Designing a minibinder against NTF2-related export protein 2-like

A tryptophan on a β-strand is the landmark of this site on NTF2-related export protein 2-like, from Xenarthra. Around it lies a largely hydrophobic sheet bordered by a helix, and a 94-residue minibinder meets that surface with two helices of its own. All structures and effects here come from computer prediction, and none has been measured.

Target: MDGNRDQISLLYIEEATLMWNGKPILGQKALNEFFTSLPASSFHVSAVDCQPVRHPEMNDQVQIRVLVVVCGTVKFEGKPQRNFHQTFILKQLPSSENTKWKIAHGCFRFQDWGQ

Starting binder: NDSRELANIIITADALASIAENAIVAAESGGSNSARIKLILSLLKAILALLKRAVGRRAKSGSSSDSSDIRRARRLIRRLERLIKKLEKILASQ

The two are predicted to dock like this:
């Protein structure tokens, strides 16, 4: 039972965040519960942009992050197809292990101009 | 659509491949979550397509296929394809 929470730590940093259509979801426990609650989905990605970002750290080597921007369409079961836009920040972890990357922050929004 | 574009895609693809490898480890430990795997799978497919297009543009414009970025990108394409197949197999078993 506790093992499920430990396994999300392989994908997300401890302080990871997701902004889902304006709603903040903070930390690994909340993220795991959120992803488990999502209905079945089908994604079609029409564009991806990416940009590495470097962060100097006080006592460490330069920390590298990658900004990824994705857009396309998504169909959740029981709901109409919608345009979406999603941003990810990926963080490179210290080299005490093999180089690893985890998801640090995300932002997902349905993107319909009929506001 | 220059050397910075391909280099940016390579770094991103490497990062996403690393995340996918961790997701596979998590799934093999019995803690699989299909929504997370589907999201990672869609990201891998998107970055793979972008990487293939960027390599194709560089191969057409440069008369040589031996540039280090092109070689690294081609290795990464093979790695991403293996990861996609593995994630699809995991989803099919759920």
């Amino acid at each position: 039972m506790d093992g499920n929470r430990d396994q999300i730590s392989l994908l997300y940093i401890e302080e990871a965040t997701l902004m889902w259509n304006g709603k903040p979801i903070l930390g690994q426990k909340a993220l795991n519960e959120f992803f488990t609650s999502l209905p079945a989905s089908s994604f079609h990605v029409s564009a991806v942009d990416c940009q590495p970002v470097r962060h100097p750290e006080m006592n460490d080597q330069v920390q590298i992050r990658v900004l990824v921007v994705v857009c396309g369409t998504v169909k959740f079961e029981g709901k109409p197809q919608r345009n979406f836009h999603q941003t990810f920040i990926l963080k490179q972890l210290p080299s005490s292990e093999n180089t690893k990357w985890k998801i640090a922050h995300g932002c997902f929004r349905f993107q319909d101009w009929g506001q | 659509n220059d050397s910075r574009e391909l280099a940016n895609i390579i770094i991103t693809a490497d990062a996403l491949a690393s995340i996918a490898e961790n997701a596979i480890v998590a799934a093999e430990s019995g803690g699989s979550n299909s929504a997370r795997i589907k999201l990672i799978l869609s990201l891998l497919k998107a970055i793979l397509a972008l990487l293939k297009r960027a390599v194709g543009r560089r191969a057409k414009s440069g008369s040589s296929s031996d540039s280090s970025d092109i070689r690294r990108a081609r290795r990464l394409i093979r790695r991403l394809e293996r990861l996609i197949k593995k994630l699809e197999k995991i989803l099919a078993s759920q």

Every substitution is in the binder, and each step is compared with the running best.

1. A15I with I19L is expected to hurt. In the starting binder's first helix, A15 touches target W101, while I19 lies against target L90, W101 and K102. The variant cannot be placed reliably. Crowding near the tryptophan is plausible, but either substitution could be responsible, and both are dropped.

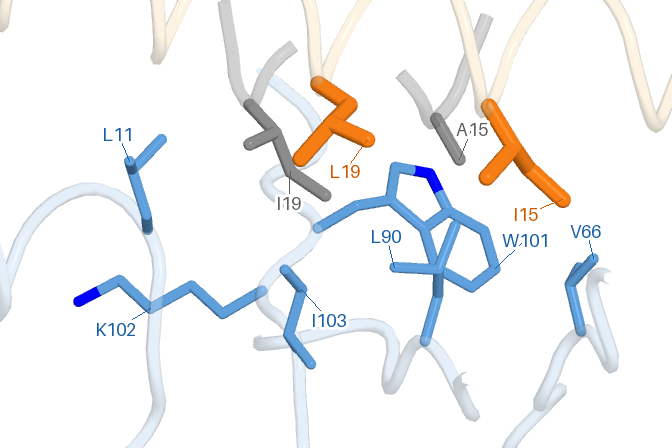
I19L and A15I near target L90, W101 and K102, with old side chains gray, new ones orange and target residues blue. Each close-up shows one of several predicted models, with close polar atoms joined by dashes; the text follows the consensus of the predictions, so the two can differ.

2. T12V with R36A brings a predicted gain and becomes the running best. Valine replaces threonine's hydroxyl with a methyl, keeping target C50 and V66 and adding Q51, which may suit this mostly nonpolar patch. In the second helix, A36 gives up the arginine's contacts with target I8 and F35 and its hydrogen bond to N32. Other contacts rearrange too, so the credit cannot be divided.

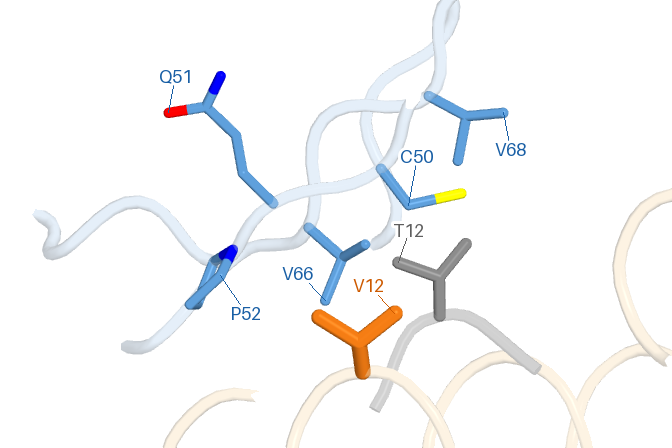
T12V beside target C50, Q51 and V66.

3. A15D with L39I is predicted to diminish binding sharply and is discarded. Binder A15 sits against target V66 and W101, and binder L39 against target V70 and F88; afterward, no dependable binding mode emerges. Burying a charge at position 15 is a likely cost, though the isoleucine may contribute.

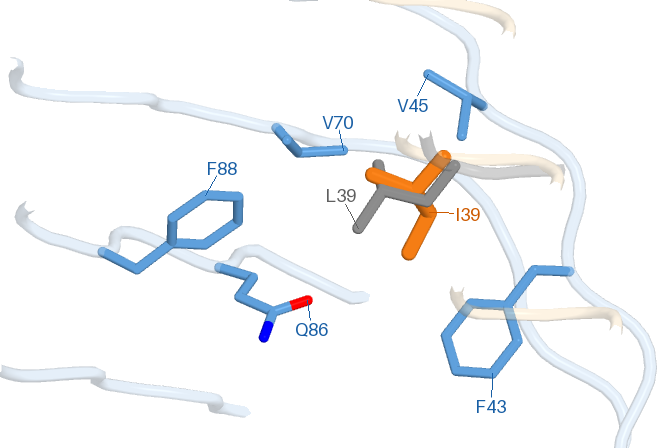
L39I near target V70 and F88, with the variant laid onto the earlier design's pose.

4. N33D alone gives a large predicted loss and is not kept. The asparagine, in a binder loop, has no persistent partner, and the aspartate only grazes target S41. Binder L39 loses target F88, but these small changes hardly explain so large an effect.

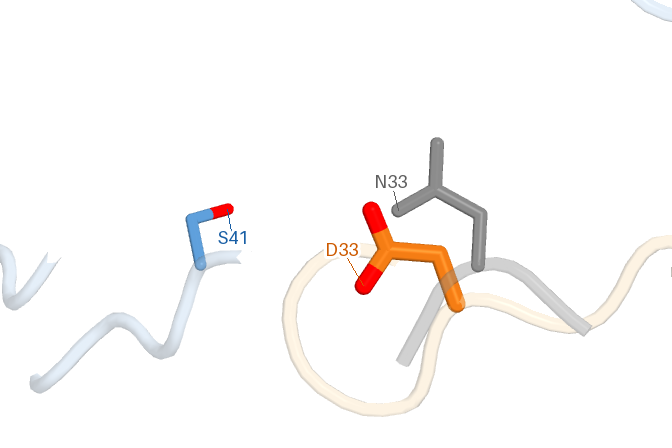
N33D near target S41.

5. A23L, A26L and K38Q together leave predicted binding about the same, so none is adopted. Both leucines settle against L11 on the target's helix, with position 26 retaining target Q7, and Q38 hydrogen-bonds to the backbone of target F43. Binder L39 loses target F88, perhaps offsetting those additions.

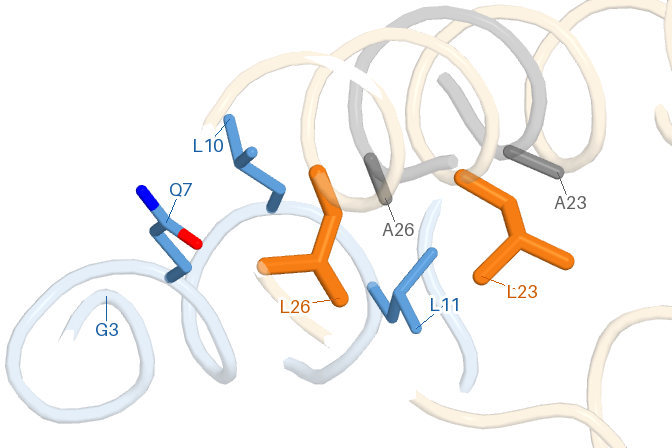
A26L and A23L facing target Q7, L10 and L11.

6. With L43I, the design is predicted to bind more tightly, making it the running best. This second-helix position keeps target V48 and trades V68 for V70. Since the two side chains are equal in size and similarly hydrophobic, isoleucine's branching probably fits these valines better.

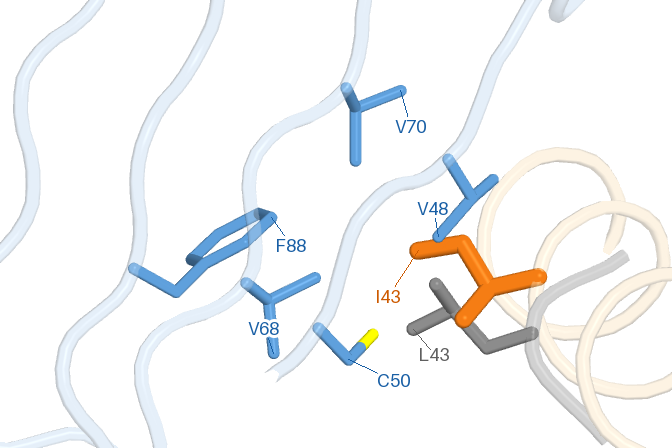
L43I among target V48, V68 and V70.

7. V25P, L39R and I43L are expected to hurt badly, and all are rejected. Proline loses the valine's contact with target L10 and may distort the first helix. R39 keeps target F43, adds F35 and F88, and hydrogen-bonds to Q86, while the restored L43 exchanges target V48 for F88. The whole binder moves, so the arginine's new contacts come with a different overall fit.

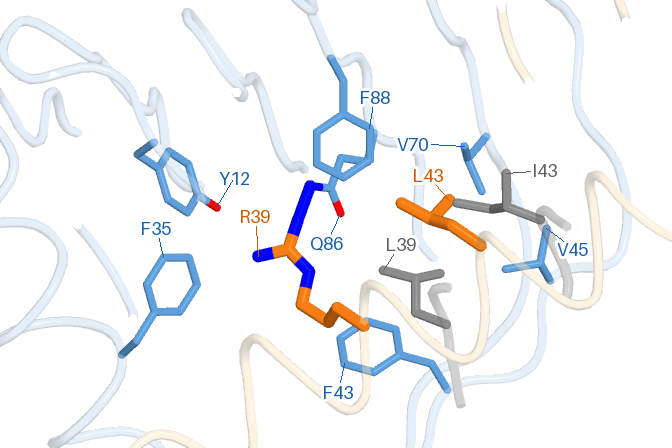
L39R and I43L near target F35, F43, V70, Q86 and F88.

8. N33D, now on the I43 background, makes no appreciable predicted difference and is left out. Neither side chain holds a lasting contact with the target. The contacts do not explain the contrast with step 4, so that loss is a poor basis for a general rule about charge here.

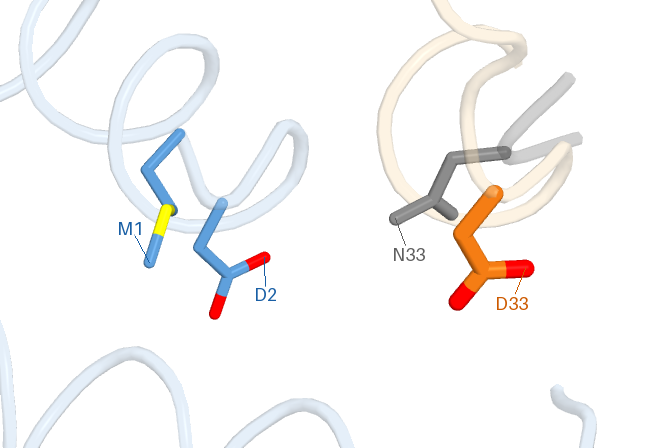
N33D with target M1 and D2.

9. G31S with L39R is predicted to bind more weakly, and the running best stands. In the binder loop, serine reaches target N4, where glycine only brushes Q7. R39 touches target F43 as leucine does, with no hydrogen bond to Q86. An unpaired charge or lost loop flexibility could account for the result.

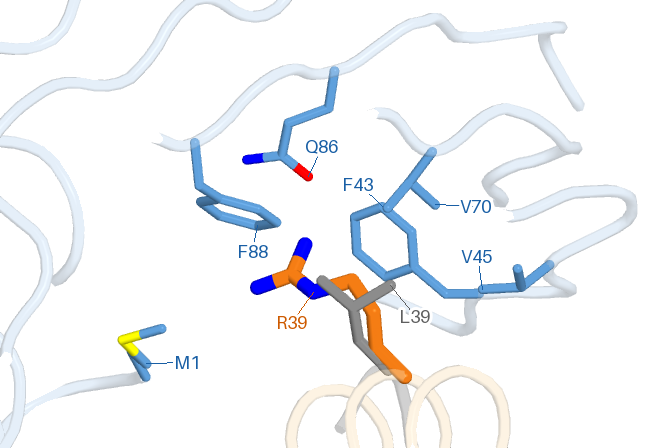
L39R near target F43, Q86 and F88.

10. N8D with A23L is predicted to boost binding, and both carry forward. D8, early in the first helix, retains target P52 and adds a salt bridge to target R54. L23 turns alanine's marginal contact with target L11 into proper packing. A23L also appears in the neutral step 5, which hints that the salt bridge matters, though neither substitution is tested alone.

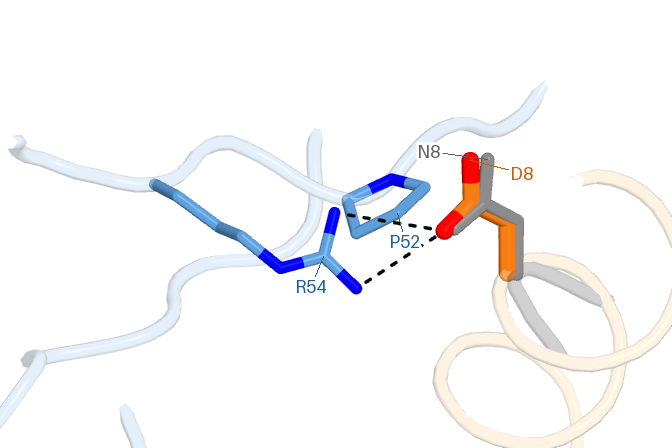
N8D beside target P52 and R54.

11. A15L, A26I and G31L produce a large predicted loss and are abandoned. Beforehand, A15 touches target V66 and W101, A26 contacts target Q7 and makes a backbone hydrogen bond to it, and G31 skims that same glutamine. With all three enlarged, there is no trustworthy placement. Position 15 may lack room, but the other two remain suspects.

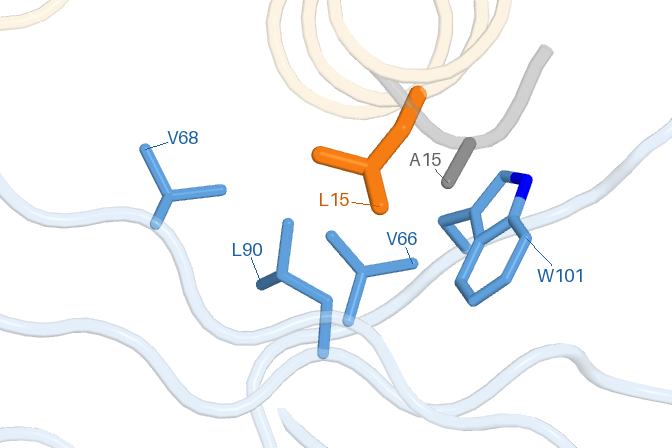
A15L near target V66, L90 and W101.

12. A35G, K38Q and L39R are expected to help, and the trio joins the running best. Glycine loosens position 35's contact with target F43. Q38 lies against target S42 and F43 and hydrogen-bonds to the F43 backbone, while R39 leaves target F88 for F43 and a hydrogen bond to Q86. Binder S34 also gains a hydrogen bond to the backbone of target S41. Given steps 7 and 9, arginine's value seems to depend on its neighbors, with glycine perhaps making room.

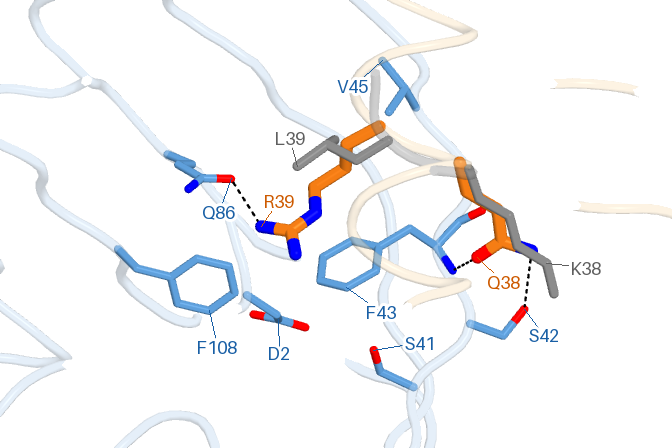
L39R and K38Q along target S41, S42, F43 and Q86.

13. D8N with G35K is predicted to weaken binding greatly, so neither stays. N8 keeps target P52 but forfeits the salt bridge to R54. Lysine hydrogen-bonds to the backbone of target L38, and the binder repositions, losing contacts with target I64, V66 and L10. Both the missing charge pair and the bulk at position 35 could contribute.

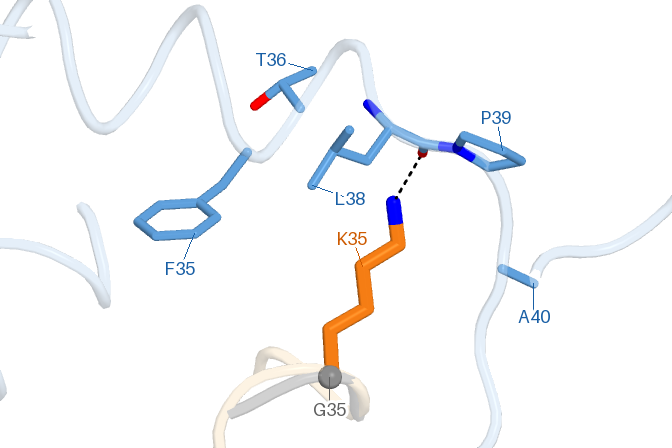
G35K near target T36, L38 and P39, with the old binder laid onto the new pose.

14. V12I with S18V has essentially no predicted effect and is passed over. Isoleucine adds target P52 and V66 to C50 and Q51, while binder A15 loses that V66 contact. V18 still touches target W101 but lacks serine's hydroxyl for bonding to its backbone. These changes may cancel.

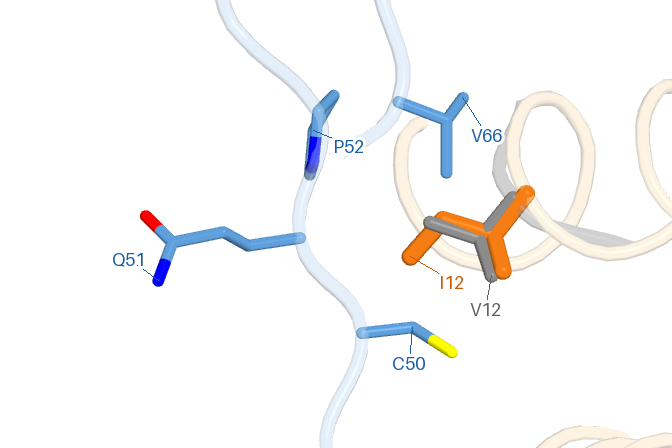
V12I against target C50, Q51, P52 and V66.

15. A36L is expected neither to help nor to hurt, and alanine stays. Leucine only just reaches target L11 and F88, from a position with no stable contact before. Binder I43 gains target V68, but binder S34 loses its hydrogen bond to target S41. The extra bulk appears to buy little.

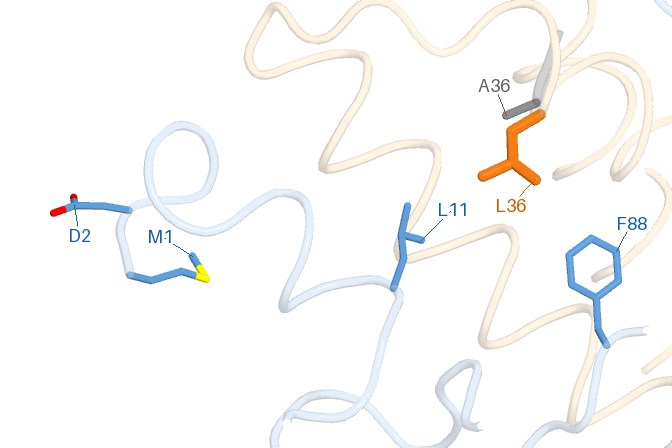
A36L near target L11 and F88.

16. A15V with S18K brings a steep predicted loss and is rejected. A15 lies against target V66 and W101, and S18 hydrogen-bonds to the W101 backbone; with both replaced, the binding mode becomes uncertain. Two larger side chains may simply not fit beside the tryptophan.

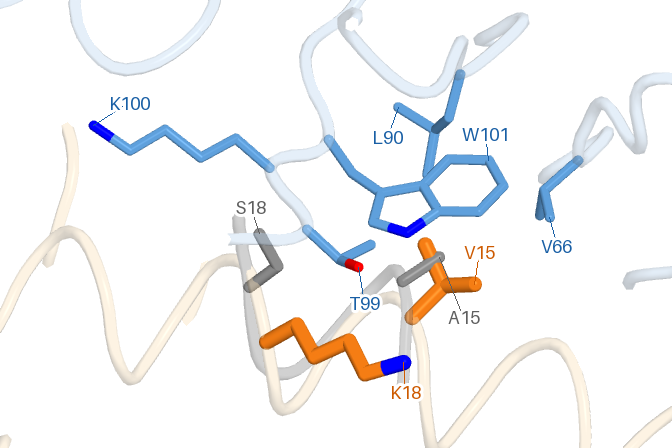
A15V and S18K around target V66, K100 and W101.

The overall best is the design from step 12, carrying N8D, T12V, A23L, A35G, R36A, K38Q, L39R and L43I. It is predicted to bind far more tightly than the start, with a confidently modelled interface.

Final binder: NDSRELADIIIVADALASIAENLIVAAESGGSNSGAIQRILSILKAILALLKRAVGRRAKSGSSSDSSDIRRARRLIRRLERLIKKLEKILASQ

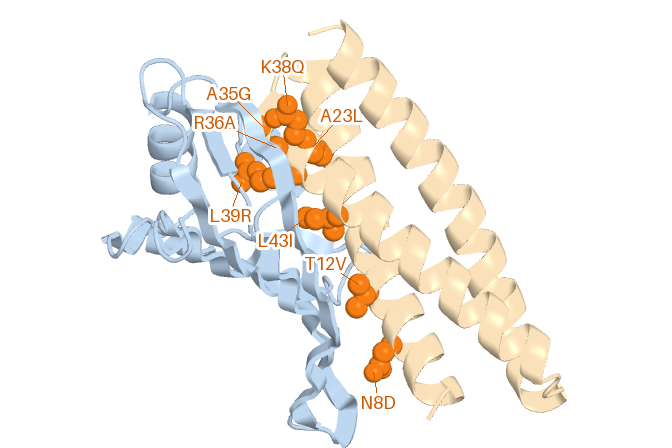
The final complex, with the target pale blue, the binder pale orange and side chains that differ from the start as orange spheres.

What does this target want? Along the binder's first helix, the predictions favor A15, S18 and I19 around target W101: a small side chain, a hydrogen-bonding hydroxyl and a branched hydrophobe. They also favor an acid at position 8 opposite target R54, valine or possibly isoleucine at 12 against target C50, and leucine at 23 against target L11. Binder N22 and V25 hold target L10 in the final model.

On the second helix, the predictions favor isoleucine at 43 over target V48 and V70, the only gain traced to a single substitution. G35, Q38 and R39 are favored as a group, with hydrogen bonds to the target's F43 backbone and Q86, while alanine suffices at 36.

The strongest caution concerns position 15: every variant with something larger or charged there is predicted to bind more weakly, although each carries other substitutions too. The predictions also argue, less firmly, against proline at 25, lysine at 35, and assuming that R39 will help without its accompanying changes.